# Shaping a nanobody against a Rap1a/Tai family immunity protein

Our target was a Rap1a/Tai family immunity protein from Microvirga arabica, or possibly one domain of it.

Target sequence: MISKISKISVYVLLMLGASSSINVTLAYFTQGEHLHKTCTTDPFSALRYVLGVVDAHEWDYIANDMPNSKICIPDEANGAQIRDTVCKYISDNPHVRHLPAVRLTFNSLESAFPCGGNTNRDLP

Starting nanobody: QVQLVESGGGLVQTGDSLRLSCAASGRTVSSYSMGWFRQAPGKERELVAAIFRLIDPPYYADFAKGRFTISRDNAKNMLYLRMSSLKPEDTAVYYCAATRLALFPLEPEFYQYWGQGTQVTVSS

Co-folded model of the target and the binder:
């Protein structure tokens, strides 16, 4: 009787601990609300985050020889413009700030800088 | 689809200055982060300096700081490396390289476009 109760208690504690840890990490690290705040309090850190998403997308295109980049930043654009595009989208849309920052970054840049048939750029 | 051709290497003496040039064709240099790498006999290729397409300022390796200057001329589609106070340790093949990545691509594996190299030899 006692050993059965002890095993059940251990199993429940393990499941609760794992679930709580996963949820907290995902919500804190990736939320649009955190990027929204960073856009105003530390614009250089917001720039680095946004360019990190751009580079991850470019690397998938470069390293995997994939023909369909979805974000096509003009040669004339600079990093500040790219950051401000994302930050304005999040500022203008408070109802999406609970979503992952990477999702908001990608979708806003894809919308602002779409690739109209520009899938063949800079293949190795 | 950018092609890169280095020039301006040669034999010089300790203390001399030299300017390396990298002519780009096919695409504009402003579309890329661009770097100068060097490789001495029996050594691995190492970054000398880089200009990033969306972020300022340029990066310099510790051995290059205060002696070398990277610059870009968008009108001529050229990348330059001005080297001063040259030392025998600077003897290497120098390579021009380009990548679409913006966020501090500091390793050779991030660059997909390379020139054939130009030899710099610094004698005592």
């Amino acid at each position: 009787m006692i050993s059965k109760i002890s095993k059940i208690s251990v199993y429940v504690l393990l499941m609760l601990g794992a679930s709580s840890s996963i949820n907290v990490t995902l919500a804190y690290f990736t939320q649009g609300e955190h990027l929204h705040k960073t856009c105003t309090t530390d614009p250089f850190s917001a720039l680095r985050y946004v360019l990190g998403v751009v580079d991850a997308h470019e690397w998938d295109y470069i390293a995997n020889d994939m023909p369909n980049s979805k974000i096509c930043i003009p040669d004339e654009a600079n990093g500040a413009q790219i950051r401000d595009t994302v930050c304005k989208y999040i500022s203008d849309n408070p109802h999406v700030r609970h979503l992952p920052a990477v999702r908001l970054t990608f979708n806003s840049l894809e919308s602002a800088f779409p690739c109209g048939g520009n899938t063949n750029r800079d293949l190795p | 689809q950018v092609q890169l051709v280095e020039s301006g290497g040669g034999l010089v003496q300790t203390g001399d200055s030299l300017r390396l040039s990298c002519a780009a064709s096919g695409r504009t240099v402003s579309s890329y982060s661009m770097g100068w790498f060097r490789q001495a006999p029996g050594k691995e290729r190492e970054l000398v300096a880089a200009i990033f397409r969306l972020i300022d300022p340029p990066y310099y390796a510790d051995f290059a700081k205060g002696r070398f200057t990277i610059s870009r001329d968008n009108a001529k589609n050229m990348l330059y490396l001005r080297m001063s106070s040259l030392k025998p340790e600077d003897t290497a093949v120098y390579y021009c390289a380009a990548t679409r990545l913006a966020l501090f691509p500091l390793e050779p594996e991030f660059y997909q476009y390379w020139g054939q190299g130009t030899q710099v030899t610094v004698s005592s």

The site combined a helical surface, running roughly from target F44 to I62, with the loops and the start of another helix that followed it. It offered a mixture of hydrophobic and charged side chains. We'll number residues sequentially along each chain, so set aside any antibody numbering scheme you know.

Every structure and outcome here was computed, and none was measured at the bench. A script chose the substitutions, and each mutant was built on the best design so far, the current lead, and compared with it.

## F110Y

We began in the binder's CDR3, where F110 rested against target W59 and tyrosine added a hydroxyl to the ring. The F110Y mutant's predicted affinity probably stayed level with that of the starting design. Y110 made no lasting contact with the target, which suggested that the contact with W59 had contributed little. The starting design remained the lead.

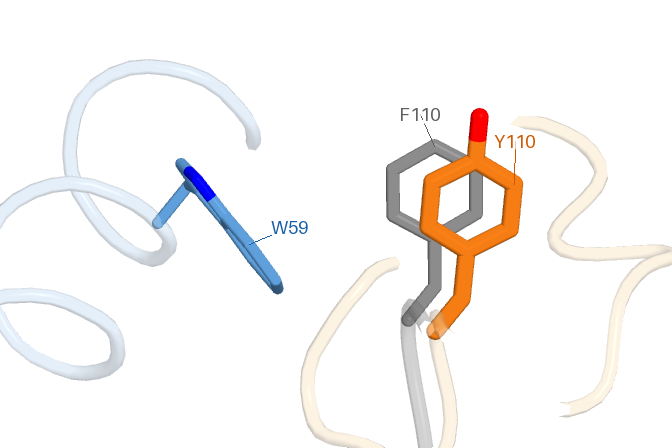
F110Y is shown beside target W59, with the old side chain in gray, the new one in orange and the target in blue. These views use one predicted model apiece and draw its polar contacts as dashes; the text goes by what most predictions agree on, which may be fewer bonds.

## Y32G

In CDR1, binder Y32 hydrogen-bonded to target D122, and glycine removed its side chain altogether. Here was the takeaway for Y32G: predicted binding held steady. G32 had no stable partner, but the pose shifted, letting binder R53 bond to the backbone of target I73 and binder R100 lean on target E58. Those gains may have offset the loss. Y32 stayed.

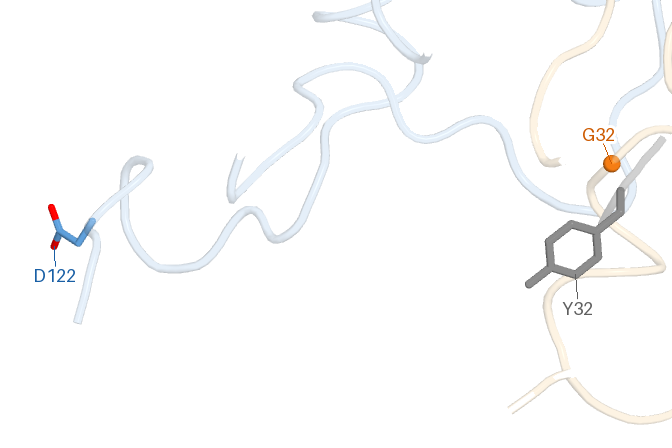
Y32G is shown with target D122.

## L54F

In CDR2, binder L54 lay against target L51, N78 and G79, and phenylalanine put a larger, aromatic group there. The L54F mutant showed better predicted binding. In a shifted pose, F54 kept target L51 and N78, reached I73 and I82, and formed a backbone-to-backbone hydrogen bond with G79. The ring likely filled this hydrophobic patch more completely than leucine had. This mutant became the current lead.

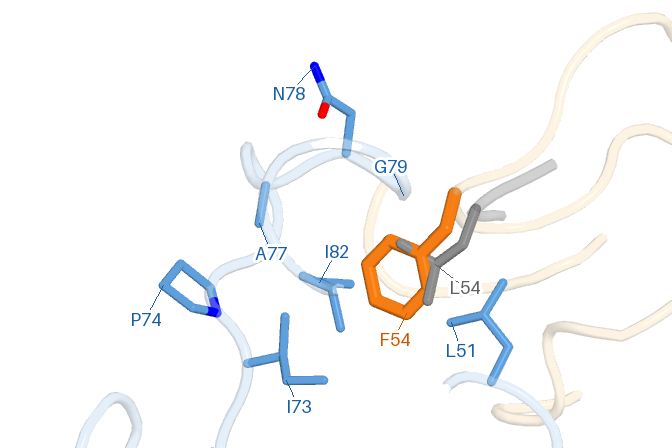
L54F is shown among target L51, I73, N78, G79 and I82.

## R53L

Next door, binder R53 only grazed target I73, and leucine took away its charge. The R53L mutant's predicted affinity probably sank below the current lead's. L53 merely brushed target R121, and such faint contacts hardly explained the result. Perhaps the positive charge had suited the acidic residues of the site. The arginine was kept.

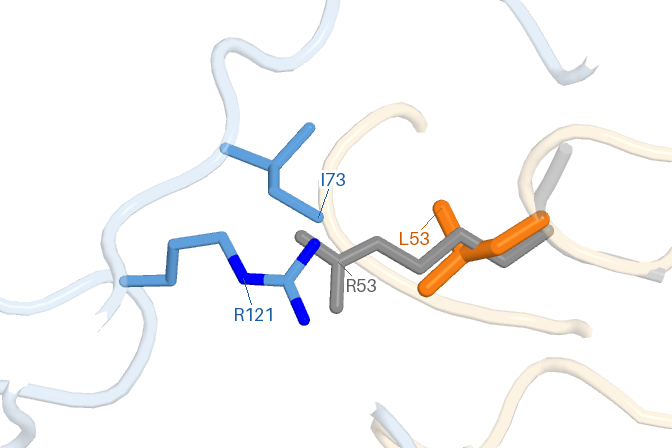
R53L is shown with target I73 and R121.

## F110R

Binder F110, which had no lasting target contact in the current lead, was now changed to arginine. The takeaway for F110R was that modelled binding held steady. R110 just reached target W59, the pose moved, and binder T28 lost its hydrogen bond to target D75. With both tyrosine and arginine tolerated, position 110 seemed to matter little. The lead did not change.

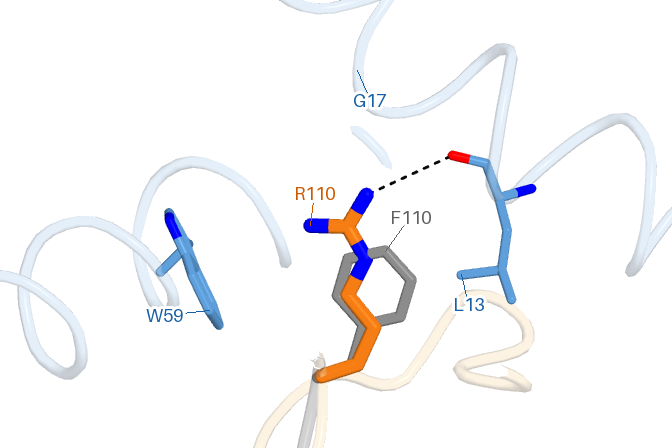
F110R is shown with target L13, G17 and W59, the old binder laid onto the new pose.

## L101N

In CDR3, binder L101 nestled against target D55, W59 and I62. Asparagine offered a similar size with a polar amide. The L101N mutant showed far poorer predicted binding and was dropped. No reliable pose emerged, so we had no new contacts to inspect. A reasonable inference was that target W59 and I62 needed a nonpolar partner, since burying an amide costs it its hydrogen bonds to water.

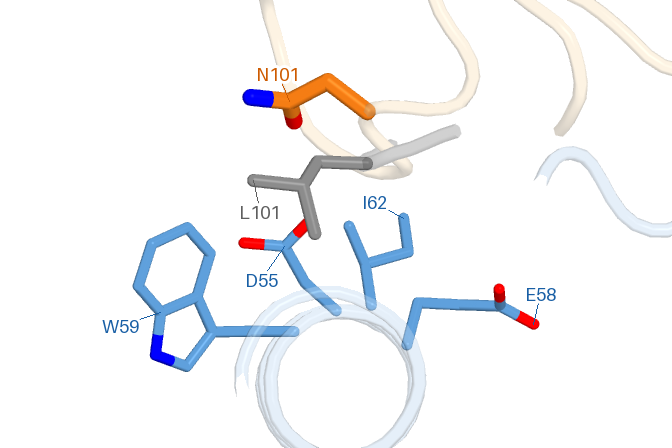
L101N is shown with target D55, E58, W59 and I62.

## S31D

Back in CDR1, binder S31 hydrogen-bonded to target D75, and it was replaced with aspartate. The S31D mutant's computed affinity probably fell below the current lead's. D31 placed a negative charge close to that of target D75, and the bond from binder T28 to D75 disappeared too. Repulsion between the carboxylates was the likely cause, and serine stayed.

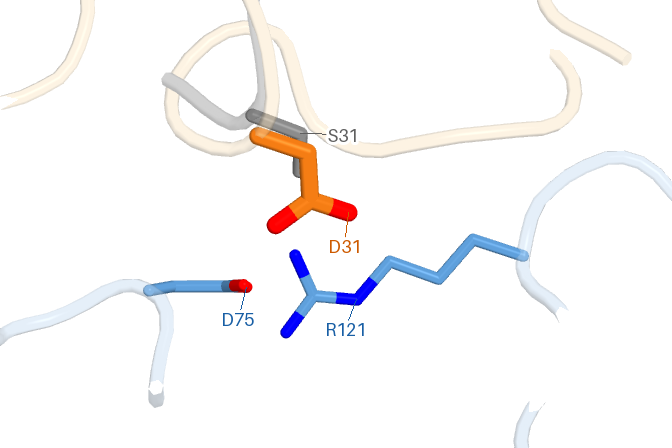
S31D is shown with target D75 and R121.

## L103N/L106V

Two CDR3 substitutions came together here. Binder L103 touched target R48 and L51 while its backbone bonded to D55, and binder L106 had no regular partner on the target. Here was the takeaway for L103N/L106V: predicted binding improved.

N103 kept those contacts, added target G52, and hydrogen-bonded to both the side chain and the backbone of R48. V106 stayed out of steady contact. Elsewhere, binder R100 settled against target E58 and I62, and binder F104 against target F44, while binder T28 and Q112 let go of target D75 and I62, respectively. The amide's new bonds were an attractive explanation, but we couldn't separate their effect from that of V106. Both substitutions were carried forward.

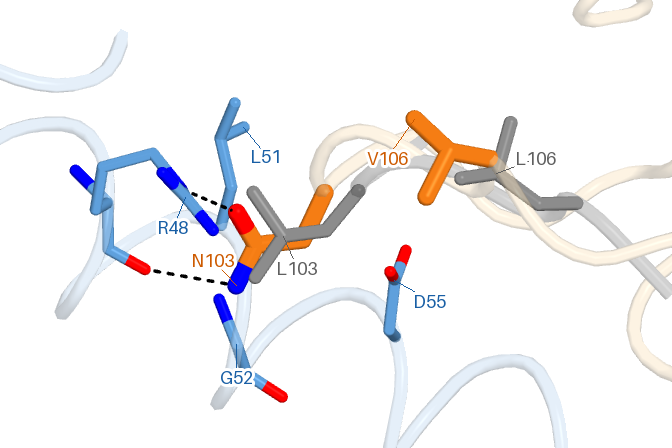
L103N/L106V is shown with target R48, L51, G52 and D55.

## F54L

Binder F54 now contacted target I73, N78 and I82, with its backbone bonded to G79, and this mutant restored the original leucine. The F54L mutant showed poorer modelled binding. L54 retained the backbone bond and touched target L51 and N78, but missed I73 and I82. That pointed to the ring's reach as its likely advantage, and F54 remained.

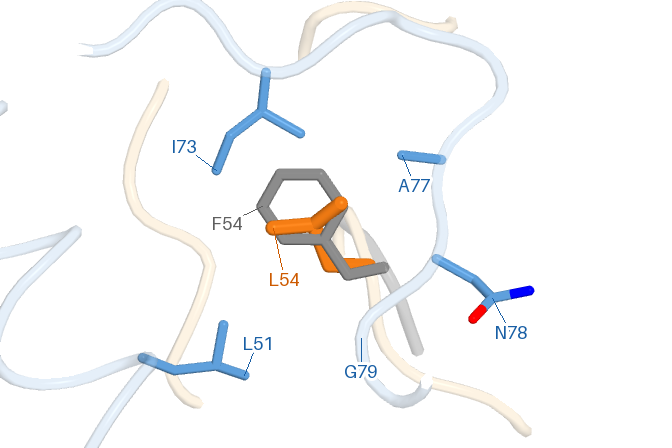
F54L is shown with target L51, I73, A77, N78 and G79, the old binder laid onto the new pose.

## F54L/N103L

The same reversion was then paired with a return to leucine at binder N103, which had been hydrogen-bonding to target R48. The F54L/N103L mutant's predicted affinity probably dropped below the current lead's.

L54 reached target I73 this time, though still not I82. L103 kept target L51 and the backbone bond to D55, but gave up R48 and G52. Binder F104 left target F44, and binder Q112 regained target I62. Since F54L had been unfavorable alone, this pair couldn't tell us what N103 was worth. Neither reversion was kept.

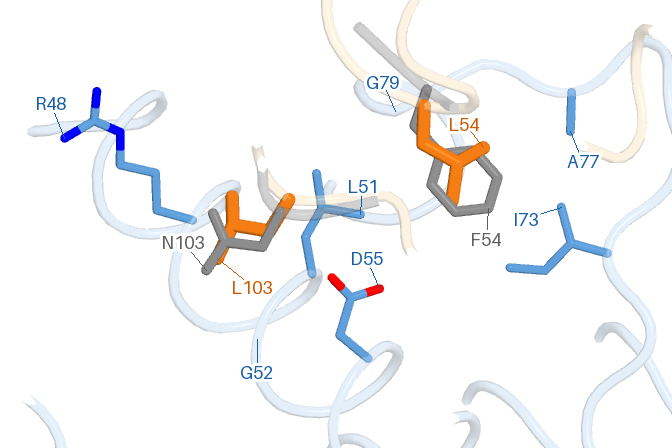
F54L/N103L is shown with target R48, L51, D55, I73 and G79, the old binder laid onto the new pose.

## R53L on the L54F/L103N/L106V background

In this lead, binder R53 lightly brushed target E58 and D75, and it was again changed to leucine. The takeaway for R53L was that predicted binding deteriorated. L53 found no stable contact, and binder R100 came away from target E58. The same result on two backgrounds supported the idea that a positive charge helped near these acids, even without close contact. R53 stayed.

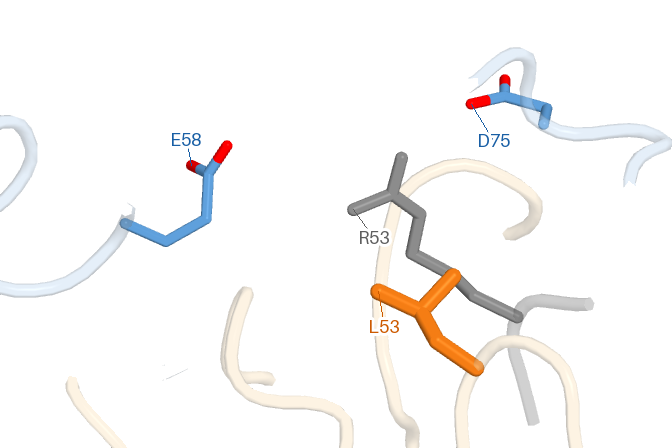
R53L is shown with target E58 and D75.

## S31H/L101I

This mutant put histidine at binder S31, the hydrogen-bond partner of target D75, and isoleucine at binder L101, which lay on target D55 and W59. The S31H/L101I mutant showed poorer computed binding.

Yet H31 still bonded to target D75 and also pressed against it, and I101 kept leucine's partners. Binder R53 even gained a salt bridge to target D75, while binder F54 and I55 picked up target L51 and F44, respectively. The contacts didn't explain the decline, and we couldn't assign it to either substitution. Both were discarded.

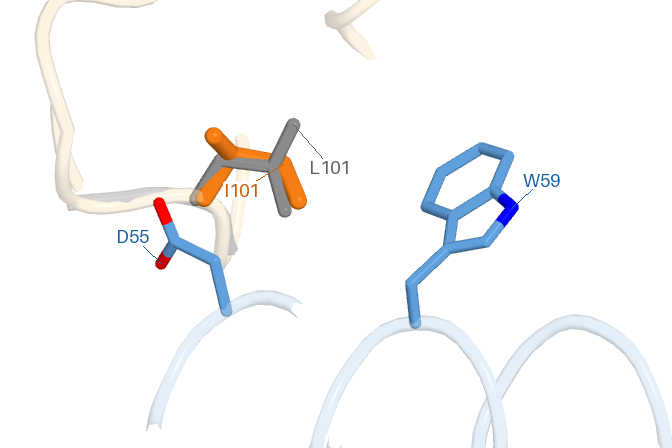
The L101I substitution is shown with target D55 and W59.

## N103Y

Binder N103 sat against target R48, L51 and G52, hydrogen-bonding to R48, and tyrosine brought a much larger side chain. The N103Y mutant's predicted affinity probably sank far below the current lead's.

Y103 still touched target R48 and kept the backbone bond to D55, but lost the bonds to R48 and the contacts with L51 and G52. Binder R100 and F104 also slipped off target I62 and F44, although binder F54 gained target A77 and binder L101 gained target E58. The ring was probably too bulky for a spot that had accommodated leucine and asparagine. N103 stayed.

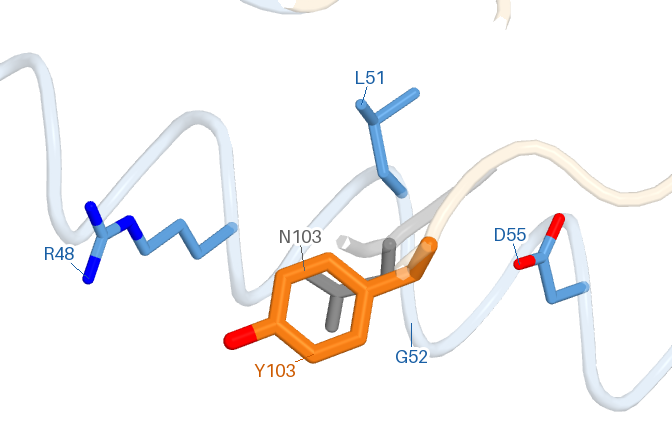
N103Y is shown with target R48, L51, G52 and D55.

## L101F

What about an aromatic ring at binder L101, against target D55 and W59? Here was the takeaway for L101F: predicted binding held steady. F101 kept both partners and added target I62, with no evident benefit. Set beside L101N, this suggested that hydrophobic character mattered more here than exact size. The lead kept its leucine.

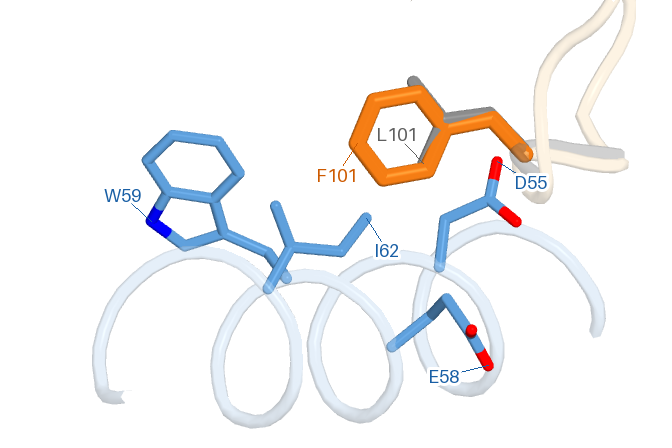
L101F is shown with target D55, E58, W59 and I62.

## F54L/F104L

Two binder phenylalanines became leucines: F54, which touched target I73, N78 and I82, and F104 in CDR3, which touched target F44 and R48. The F54L/F104L mutant showed poorer predicted binding. L54 held only target L51 and N78, without the backbone bond to G79, and L104 held only R48. Binder Q112 returned to target I62. Reduced hydrophobic contact was a plausible cause, but F54L alone could have accounted for the result. Both rings were retained.

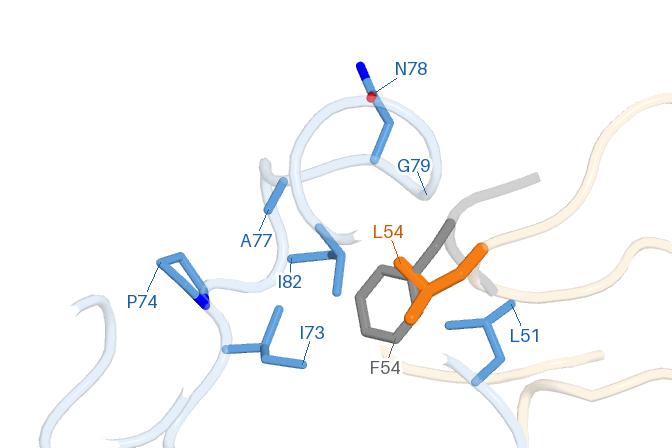
The F54L substitution is shown among target L51, I73, N78, G79 and I82.

## A102L

In CDR3, binder A102 met the target only through a backbone hydrogen bond to D55, and leucine extended its side chain. The A102L mutant's predicted affinity probably rose above the current lead's.

L102 preserved that bond and tucked against target L51, V54 and D55, likely filling space that alanine had left empty. Binder R53 gained a salt bridge to target D75 and a hydrogen bond to the backbone of I73. Binder F54 picked up target L51 but lost its backbone bond to G79, and binder R100 lost its packing and salt bridge with target E58. The gains apparently outweighed the losses, and this mutant became the current lead.

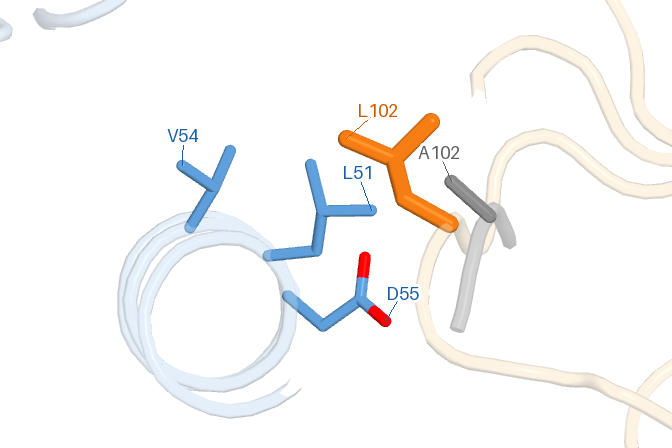
A102L is shown with target L51, V54 and D55.

## F54D/L101I

Binder F54, surrounded by target L51, I73, A77, N78 and I82, became aspartate, while binder L101, on target D55 and W59, became isoleucine. The takeaway for F54D/L101I was that predicted binding deteriorated sharply. There was no trustworthy pose from which to read contacts. A charge in a largely hydrophobic patch was the natural suspect, but L101I was never tested alone and had also appeared in another unfavorable pair. Neither was adopted.

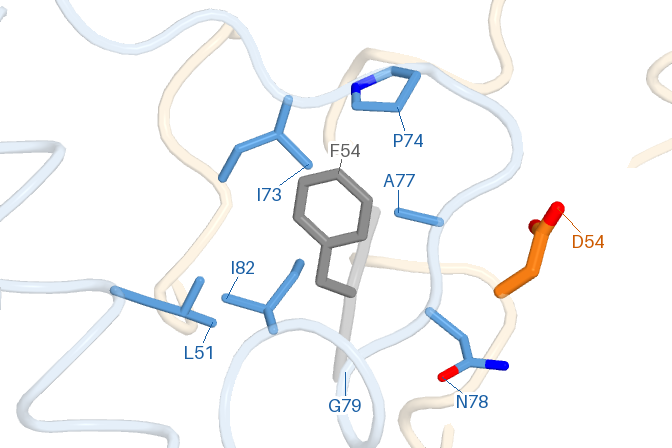
F54D is shown among target L51, I73, A77, N78 and I82, the mutant laid onto the earlier design's pose.

## L54F/A102L/L103N/L106V

The best design overall carried L54F/A102L/L103N/L106V. Its predicted binding was far better than the starting nanobody's, and its interface was modelled with confidence.

Final sequence: QVQLVESGGGLVQTGDSLRLSCAASGRTVSSYSMGWFRQAPGKERELVAAIFRFIDPPYYADFAKGRFTISRDNAKNMLYLRMSSLKPEDTAVYYCAATRLLNFPVEPEFYQYWGQGTQVTVSS

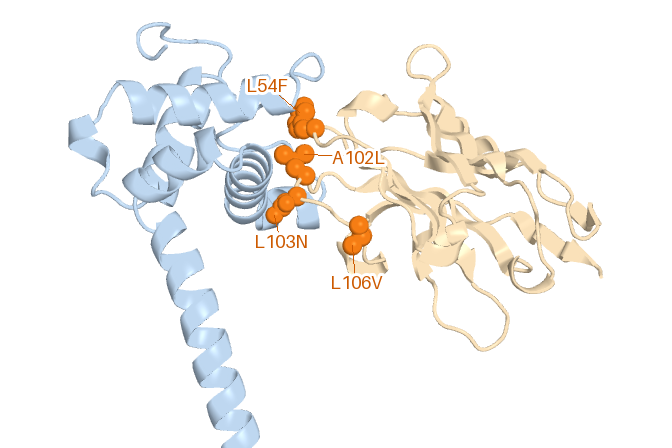
The whole final complex is shown with the target in pale blue, the binder in pale orange and the side chains that differ from the start as orange spheres.

So what did this target want from a binder? The predictions favored a CDR3 stretch fitted closely to the helical surface. Binder position 101 called for a hydrophobic side chain against target W59, with leucine and phenylalanine about equal. Position 102 favored leucine over alanine against target L51 and V54. Position 103 was suited by a compact asparagine bonding to target R48, although its gain was seen only alongside L106V. The backbones of both 102 and 103 held on to target D55.

In CDR2, the predictions favored phenylalanine at 54, reaching target I73 and I82, and a positive arginine at 53 near target D75. In CDR1, binder S30 and S31 gave that same aspartate small, neutral hydrogen-bond partners. Binder I55, R100, F104 and Y113 added further contacts but were never varied alone, while positions 32 and 110 tolerated the changes tried.

The predictions argued against a polar amide at 101, a bulky ring at 103, a negative charge facing target D75, and leucine at 53 or 54. A charge at 54 was probably also something to avoid.